The target is a DUF2004 domain-containing protein from Clostridium.

Target sequence: MKKDMILSVLEAEGLSEFDEIEYKKDFLVVDSYYVFDKAEIEAAISFANDNYKAEKDDTWYEEYYFPYLYDIAGDNIQEVLEELSEDEGVNAQLTICEMDIRSSDRCELLIVVSNNDFDMDKVLEDIEK

Starting minibinder sequence: SIRLKDANLTSEELIALIEETVDEIFEERGLDALFDEGSREGRRAVRNVKHQARLKAFPFLQAHRGEDVDLEDAVAAAVRAGLEEAQ

Everything said here about structure and binding comes from computed predictions, not from measurements.

## Trial 1: Gln52Ile

We begin on the binder's second helix with Gln52Ile, replacing a glutamine that hydrogen-bonds to Asp37 in a target loop. The variant is predicted to bind more weakly, so the starting design remains our parent, the design each new swap is made on. The variant cannot be placed reliably on the target. An isoleucine side chain cannot hydrogen-bond, so a plausible cost is leaving the aspartate without its partner.

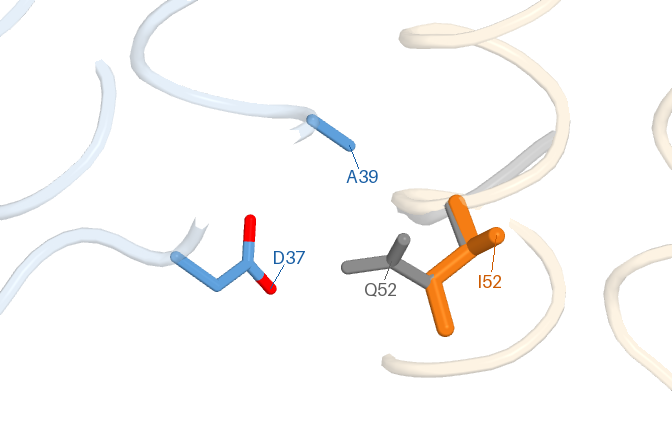
Gln52Ile near target Asp37 and Ala39, with the variant laid onto the parent's pose, the old side chain gray, the new one orange and target residues blue. Dashes in these pictures mark polar contacts in a single prediction; only those that persist from model to model count as bonds in the text.

## Trial 2: Arg47Trp and Leu55Ala

Now take two swaps together, Arg47Trp and Leu55Ala. The binder's Arg47 forms salt bridges with target Glu13 and Glu83 and rests against Glu79, while its Leu55 lies on target Ala39 and Glu40. The pair is predicted to be damaging, and we keep the parent. Again the binding geometry is uncertain. Removing a positive charge from among three glutamates looks costly, but we cannot separate that from shrinking the leucine.

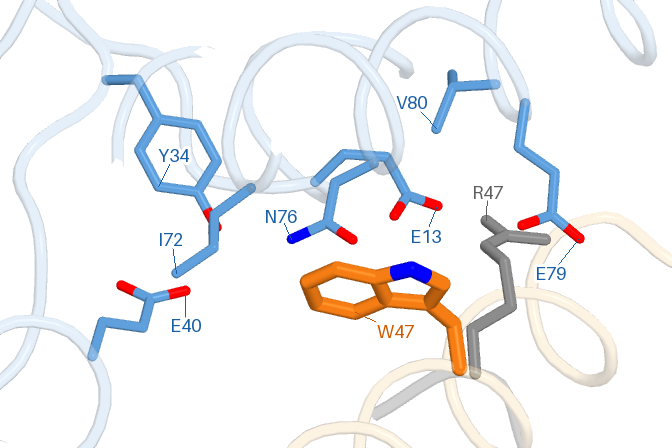
Arg47Trp laid onto the parent's pose, with target residues including Glu13, Glu79 and Val80.

## Trial 3: Leu55Val

Leu55Val shortens that same leucine, the one against target Ala39 and Glu40, by a single carbon. Predicted affinity increases sharply, and this becomes the parent. Valine keeps both contacts, and the binder's neighboring Lys56 now reaches target Ala39 too. We might infer that a compact hydrophobic side chain lets the helix settle more comfortably here.

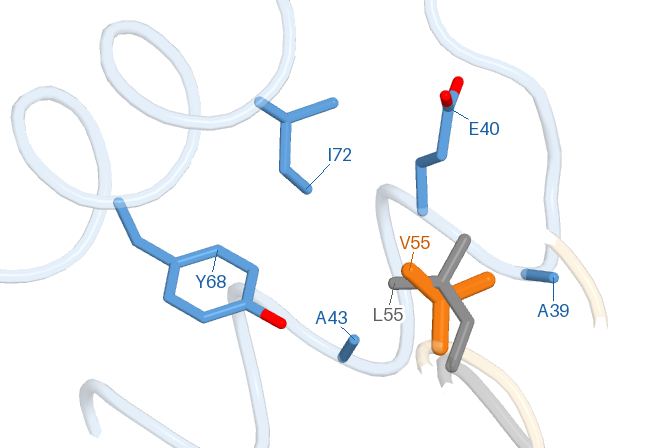
Leu55Val with target Ala39, Glu40, Ala43, Tyr68 and Ile72.

## Trial 4: Pro59Ile

One turn along the helix, Pro59Ile replaces a proline that touches target Ala43 and Ser46. The swap is predicted to be tolerated, with no real change, and is not kept. Isoleucine covers target Ala39, Glu42 and Ala43, and the binder's Gln62 moves its hydrogen bond from target Asp50 to Ser46. Meanwhile, binder Lys56 leaves target Ala39 and binder Phe58 leaves target Ser46. These exchanges may simply cancel.

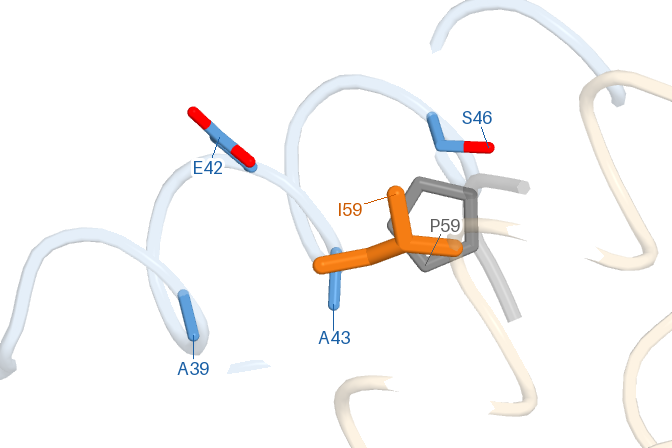
Pro59Ile with target Ala39, Glu42, Ala43 and Ser46.

## Trial 5: Glu12Gln and Arg65Asn

Here we pair Glu12Gln, in the binder's first helix, with Arg65Asn, in a loop. The glutamate leans on target Phe47, and the arginine only grazes target Asp50. The result is a large predicted loss, so the parent stays. Neither new residue holds a consistent contact, and binder Glu19 ends up near target Asp75, negative against negative. Both the lost packing and the repulsion could matter, and we cannot tell which swap is responsible.

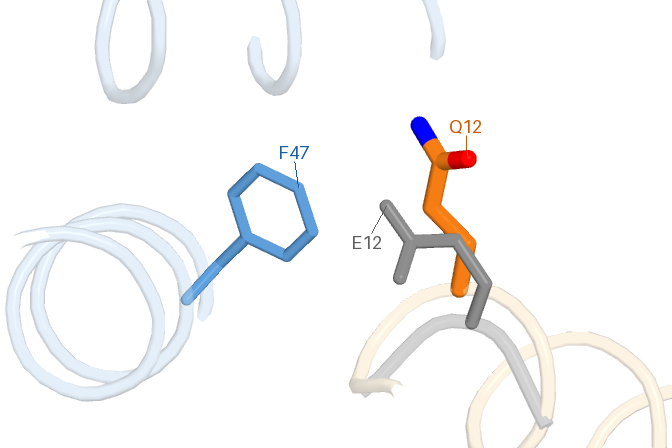
Glu12Gln with target Phe47.

## Trial 6: Arg47Asp

Arg47Asp reverses the charge of the binder residue that meets target Glu13, Glu79 and Glu83. This variant is predicted to bind far more weakly and is dropped. No dependable arrangement of the complex emerges. The likely reason is electrostatic: aspartate gives up the salt bridges and brings another negative charge to an already acidic patch.

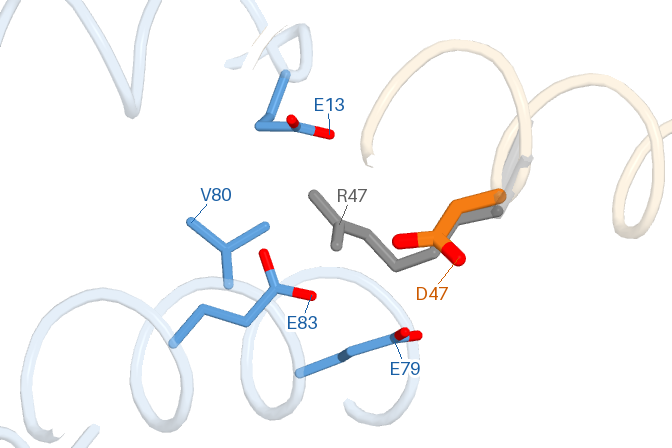
Arg47Asp with target Glu13, Glu79, Val80 and Glu83.

## Trial 7: Val55Leu and Val75Ala

This trial combines Val55Leu, at the contact with target Ala39 and Glu40, and Val75Ala, at a position in the binder's third helix with no regular target partner. By the score, the variant is far inferior, and the parent stands. Leucine touches the same residues as valine, and alanine stays clear of the target. Binder Pro59 loses target Ala43, although binder Gln62 and Arg65 gain polar links to target Ser46 and Asp50. Since we are undoing trial 3, leucine is the natural suspect, though alanine may contribute.

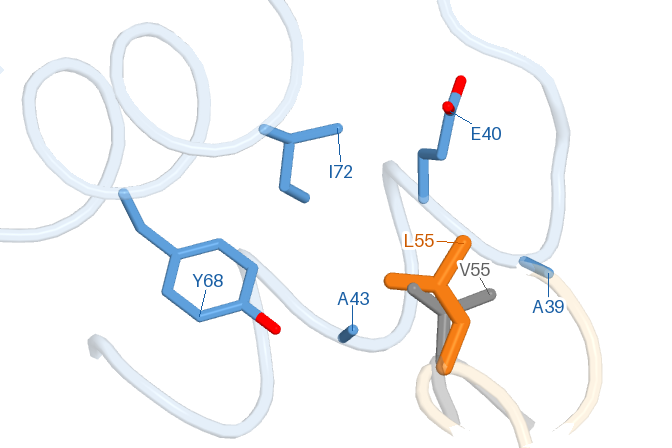
Val55Leu with target Ala39, Glu40, Ala43, Tyr68 and Ile72.

## Trial 8: Asn48Arg and Pro59Ile

Next come Asn48Arg and Pro59Ile, both on the second helix. The asparagine just brushes target Glu13, and the proline sits against target Ala43 and Ser46. Together they are predicted to be advantageous, and both go into the new parent.

Arg48 hydrogen-bonds to the backbone of target Ala12, and Ile59 again covers target Ala39, Glu42 and Ala43. Binder Gln62 gains a hydrogen bond to target Ser46, while binder Val55, Lys56 and Phe58 each give up some packing. Pro59Ile alone made no difference on the same parent, which points to the arginine, by itself or in concert with isoleucine. A long, positive side chain would suit this acidic neighborhood.

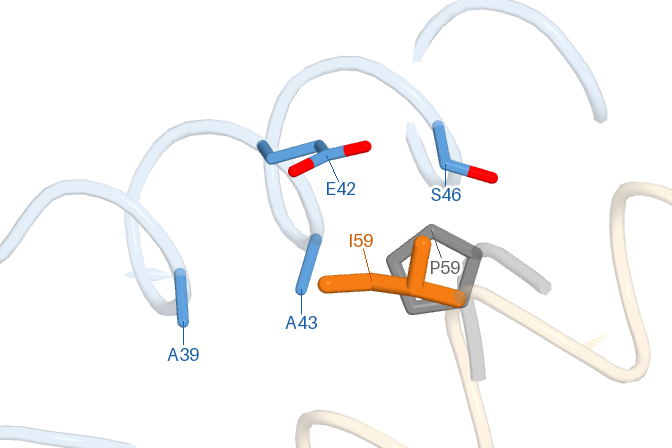
Pro59Ile with target Ala39, Glu42, Ala43 and Ser46.

## Trial 9: Arg47Lys

Arg47Lys keeps the positive charge but changes the group that carries it. Recall that this arginine bridges target Glu13 and Glu83 and lies against Glu79. Predicted affinity decreases steeply, and the parent is unchanged. Lysine forms a salt bridge only with target Glu79. Binder Arg44 and Arg48 take up target Glu13, but binder Arg43 loses target Glu83, and binder Glu12 comes off target Phe47. Charge alone seems insufficient: arginine's broad guanidinium group can probably span carboxylates that lysine's single amine cannot.

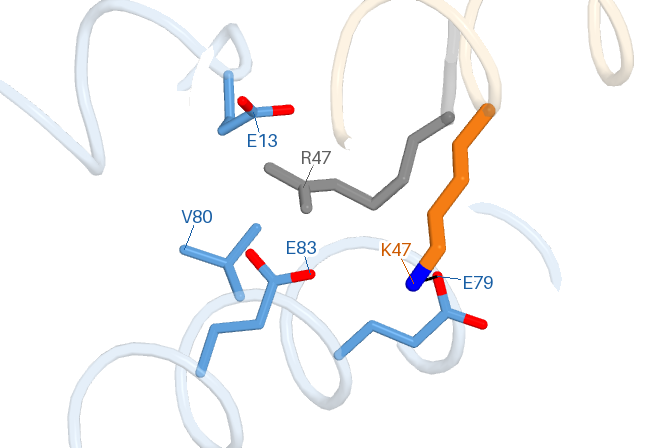
Arg47Lys with target Glu13, Glu79, Val80 and Glu83.

## Trial 10: Val55Leu and Phe58Arg

Now we make Val55Leu and Phe58Arg. In this parent, the valine touches target Ala39, and the phenylalanine nestles against target Ala43, Phe47 and Tyr68. The combination is predicted to be highly damaging, and neither swap is kept. Leucine reaches target Ala39 and Glu40, while arginine retains only Tyr68. Among other shifts, binder Ser11 loses its hydrogen bond to target Asp50, and binder Glu12 leaves target Phe47. A charged group probably suits this hydrophobic patch poorly, but leucine has looked unfavorable before, so either swap could be responsible.

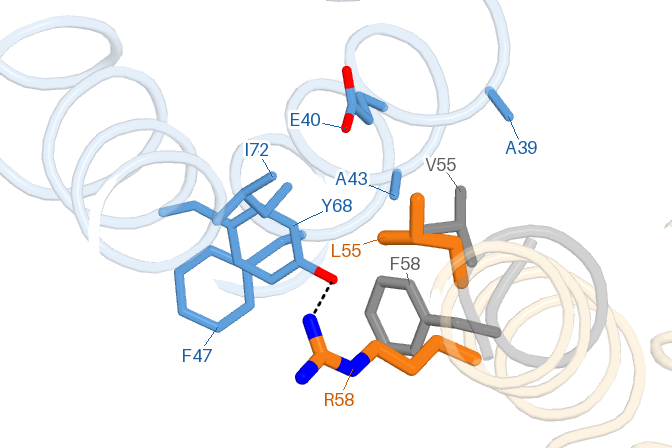
Val55Leu and Phe58Arg with target Ala39, Glu40, Ala43, Phe47, Tyr68 and Ile72.

## Trial 11: Arg47Ser

Arg47Ser puts a small, neutral side chain where arginine meets target Glu13, Glu79 and Glu83. We get a predicted loss and keep the parent. Serine hydrogen-bonds to target Glu79, and binder Arg44 shifts away from target Ala12 to touch Val80 and form salt bridges with Glu13 and Glu79. The loss is milder than with lysine, perhaps because serine leaves room for that neighboring arginine to stand in partly.

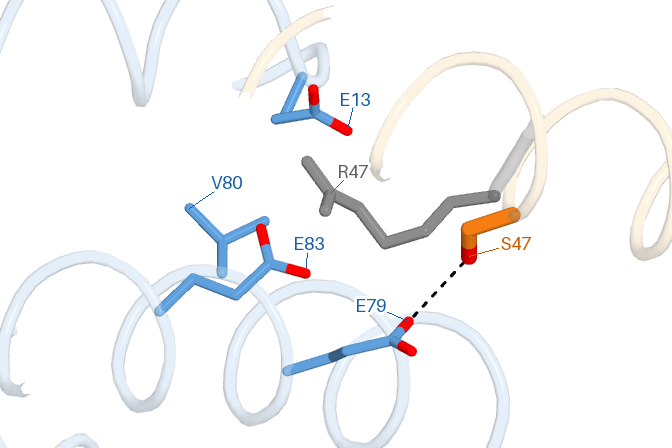
Arg47Ser with target Glu13, Glu79, Val80 and Glu83.

## Trial 12: Phe58Tyr

Phe58Tyr adds a hydroxyl to the ring that sits against target Ala43, Phe47 and Tyr68. Predicted affinity is essentially unchanged, so phenylalanine stays. Tyrosine keeps target Ala43 and Phe47, though not Tyr68. Binder Lys56 regains target Ala39, while binder His51 and Gln62 lose contacts with target Asn76 and Ser46, respectively. The aromatic ring seems to do the work, with the hydroxyl bringing no net benefit.

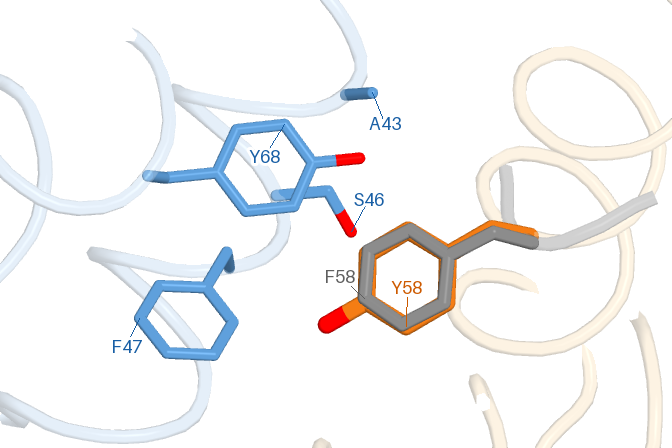
Phe58Tyr with target Ala43, Ser46, Phe47 and Tyr68.

## Trial 13: Arg47Lys and Arg65Lys

Arg47Lys and Arg65Lys exchange two binder arginines for lysines. The first bridges target Glu13 and Glu83, and the second, in this parent, forms a salt bridge with target Asp50. The variant is predicted to bind much more weakly and is set aside. Lys65 preserves its salt bridge, but Lys47 holds only target Glu83. As in trial 9, binder Arg43 loses target Glu83 and binder Glu12 loses target Phe47. Arg47Lys alone gave a large loss, so it is probably enough to explain this one.

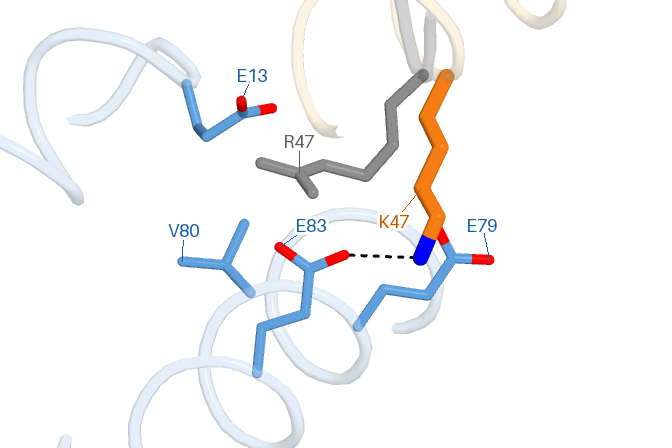
Arg47Lys with target Glu13, Glu79, Val80 and Glu83.

## Trial 14: Val75Thr

Val75Thr replaces a methyl with a hydroxyl in the binder's third helix, where valine makes no lasting contact with the target. By the score, this variant is superior, and it becomes the parent. Threonine does not engage the target either, and the only addition is binder Val55 touching target Glu40 again. The effect may be indirect, through the binder's own fold, but the contacts do not really explain it.

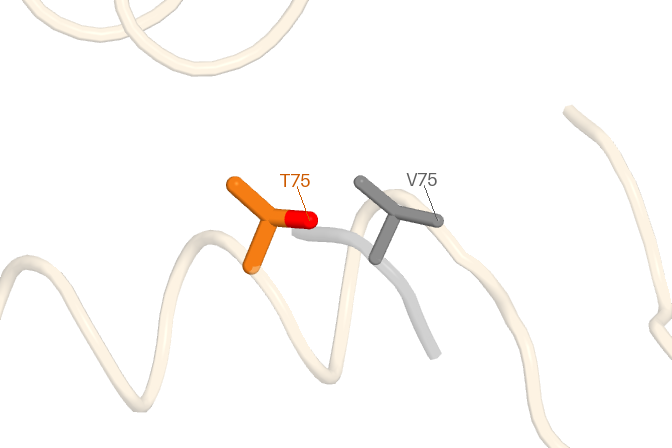
Val75Thr, with the old binder laid onto the new pose and no target residue close enough to draw.

## Trial 15: Arg47Trp and Phe58Asp

We turn to Arg47Trp and Phe58Asp. The arginine sits among target Glu13, Glu79 and Glu83, and the phenylalanine now rests on target Ala43 and Phe47. Predicted affinity decreases greatly, and we retain the parent. The variant finds no trustworthy position on the target. Tryptophan cannot form salt bridges, and aspartate brings a charge to a nonpolar patch, so both swaps are plausible causes.

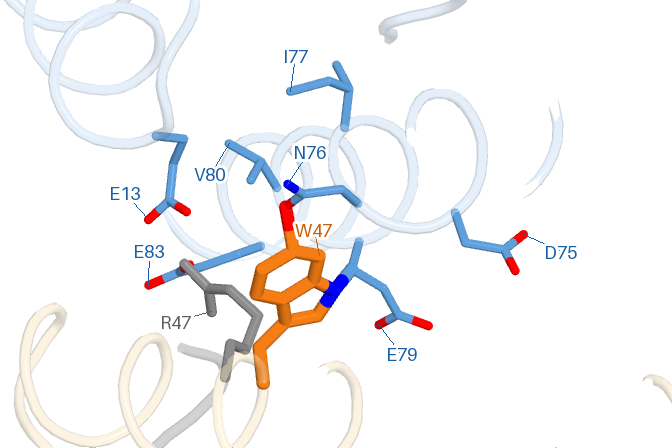
Arg47Trp with target residues including Glu13, Asn76, Glu79 and Glu83.

## Trial 16: Arg40Met and Phe58Leu

Consider Arg40Met with Phe58Leu. The binder's Arg40 lies against target Val9 and forms salt bridges with Asp87 and Glu88, while its Phe58 touches target Ala43 and Phe47. This is a large predicted loss, and neither swap goes forward. Methionine touches target Val9, Glu83, Leu84 and Asp87, but has no charge to pair with the acids. Leucine reaches only target Tyr68, and binder Glu12 and Ile59 lose packing. Binder Ser11 and Gln62 gain hydrogen bonds, apparently too little to compensate. We cannot divide the cost between the missing salt bridges and the missing ring.

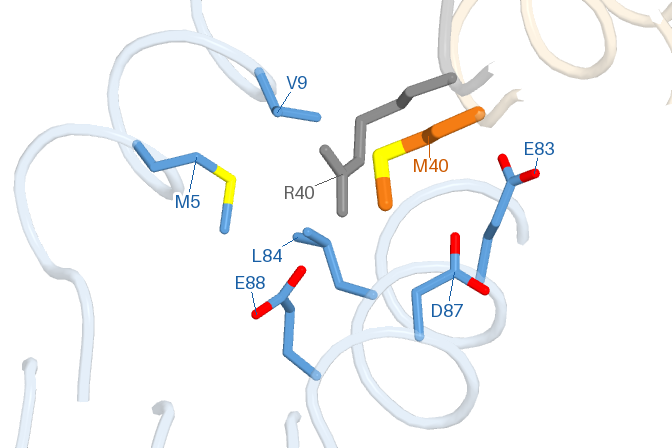
Arg40Met with target Met5, Val9, Glu83, Leu84, Asp87 and Glu88.

## Trial 17: Glu12Trp

Glu12Trp puts a large aromatic side chain where the binder's glutamate leans on target Phe47. The swap is predicted to be tolerated, with no clear gain, and the parent stays. Tryptophan spreads over target Phe47, Tyr68 and Asp71. Binder Ser11 adds a hydrogen bond to target Asn51, and binder Gln62 settles against target Asp50. Evidently there is room here, but the contacts leave it unclear why filling it brings no benefit.

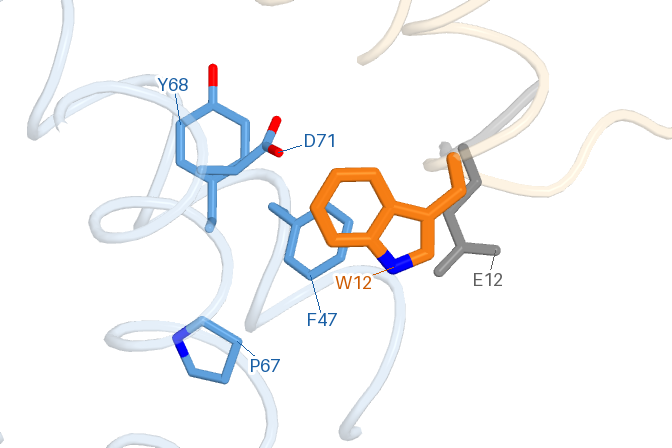
Glu12Trp with target Phe47, Pro67, Tyr68 and Asp71.

## Trial 18: Ser11Thr

Ser11Thr adds a methyl group to the binder serine that touches target Phe47 and hydrogen-bonds to Asp50. It is predicted to be severely damaging and is not kept. Threonine preserves both contacts, but binder Glu12 comes off target Phe47, and binder Gln62 trades its hydrogen bond to target Ser46 for packing against Asp50. Perhaps the branched side chain nudges the first helix out of position, though these small shifts hardly explain so large an effect.

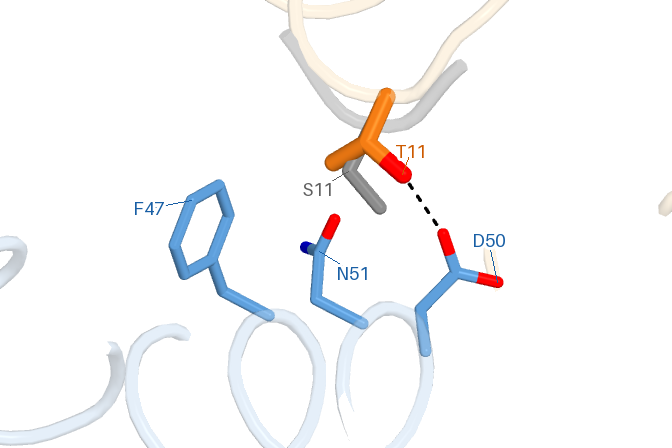
Ser11Thr with target Phe47, Asp50 and Asn51.

## The final design

The best design overall is the one from trial 14, carrying Asn48Arg, Leu55Val, Pro59Ile and Val75Thr. It is predicted to bind far more tightly than the starting design, and its interface is modelled with confidence.

Final sequence: SIRLKDANLTSEELIALIEETVDEIFEERGLDALFDEGSREGRRAVRRVKHQARVKAFIFLQAHRGEDVDLEDATAAAVRAGLEEAQ

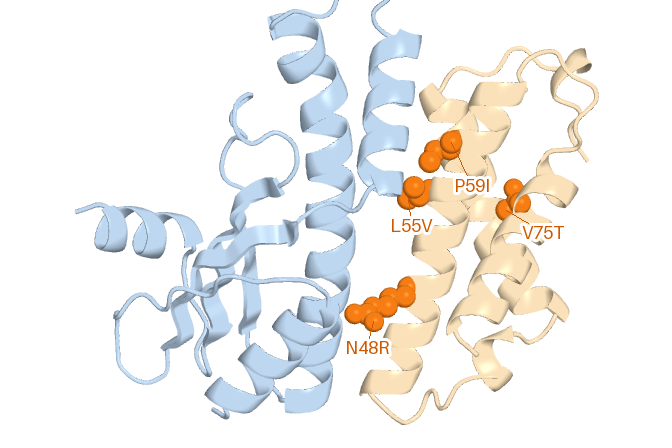
The whole final complex, with the target pale blue, the binder pale orange and side chains that differ from the start shown as orange spheres.

## What this target wants

First, the predictions favor arginines facing the target's acidic patch. Binder Arg40 pairs with target Asp87 and Glu88, binder Arg43 with Glu83 and Asp87, and binder Arg47 with Glu13 and Glu83, while binder Arg44 lies against target Ala12 and Glu13. Position 47 has the strongest evidence, since lysine, serine and aspartate each give a predicted loss on their own. Arginine also seems useful at binder position 48, although its backbone hydrogen bond is not among the final design's contacts.

Second, they favor well-fitted hydrophobic side chains along the target helix from Ala39 to Phe47. On the binder, that means valine over leucine at 55, an aromatic ring at 58, and isoleucine or proline at 59, with Ile15 covering target Phe47 and Tyr68. Binder position 12 accepts glutamate or tryptophan, and several large predicted losses coincide with its leaving target Phe47.

Third, they favor keeping the polar partners: binder Ser11 with target Asp50, and binder Gln52 with target Asp37. Binder His51 also hydrogen-bonds to target Glu40 and Asn76, and binder Gln62 to target Ser46, though neither was varied. Away from the interface, threonine is preferred to valine at binder position 75.

The predictions argue against replacing Arg47, even with another positive residue, against adding bulk at binder positions 11 and 55, and against isoleucine at 52. Removing the charge at 40 or the ring at 58 also looks risky, though those swaps were only tried in pairs.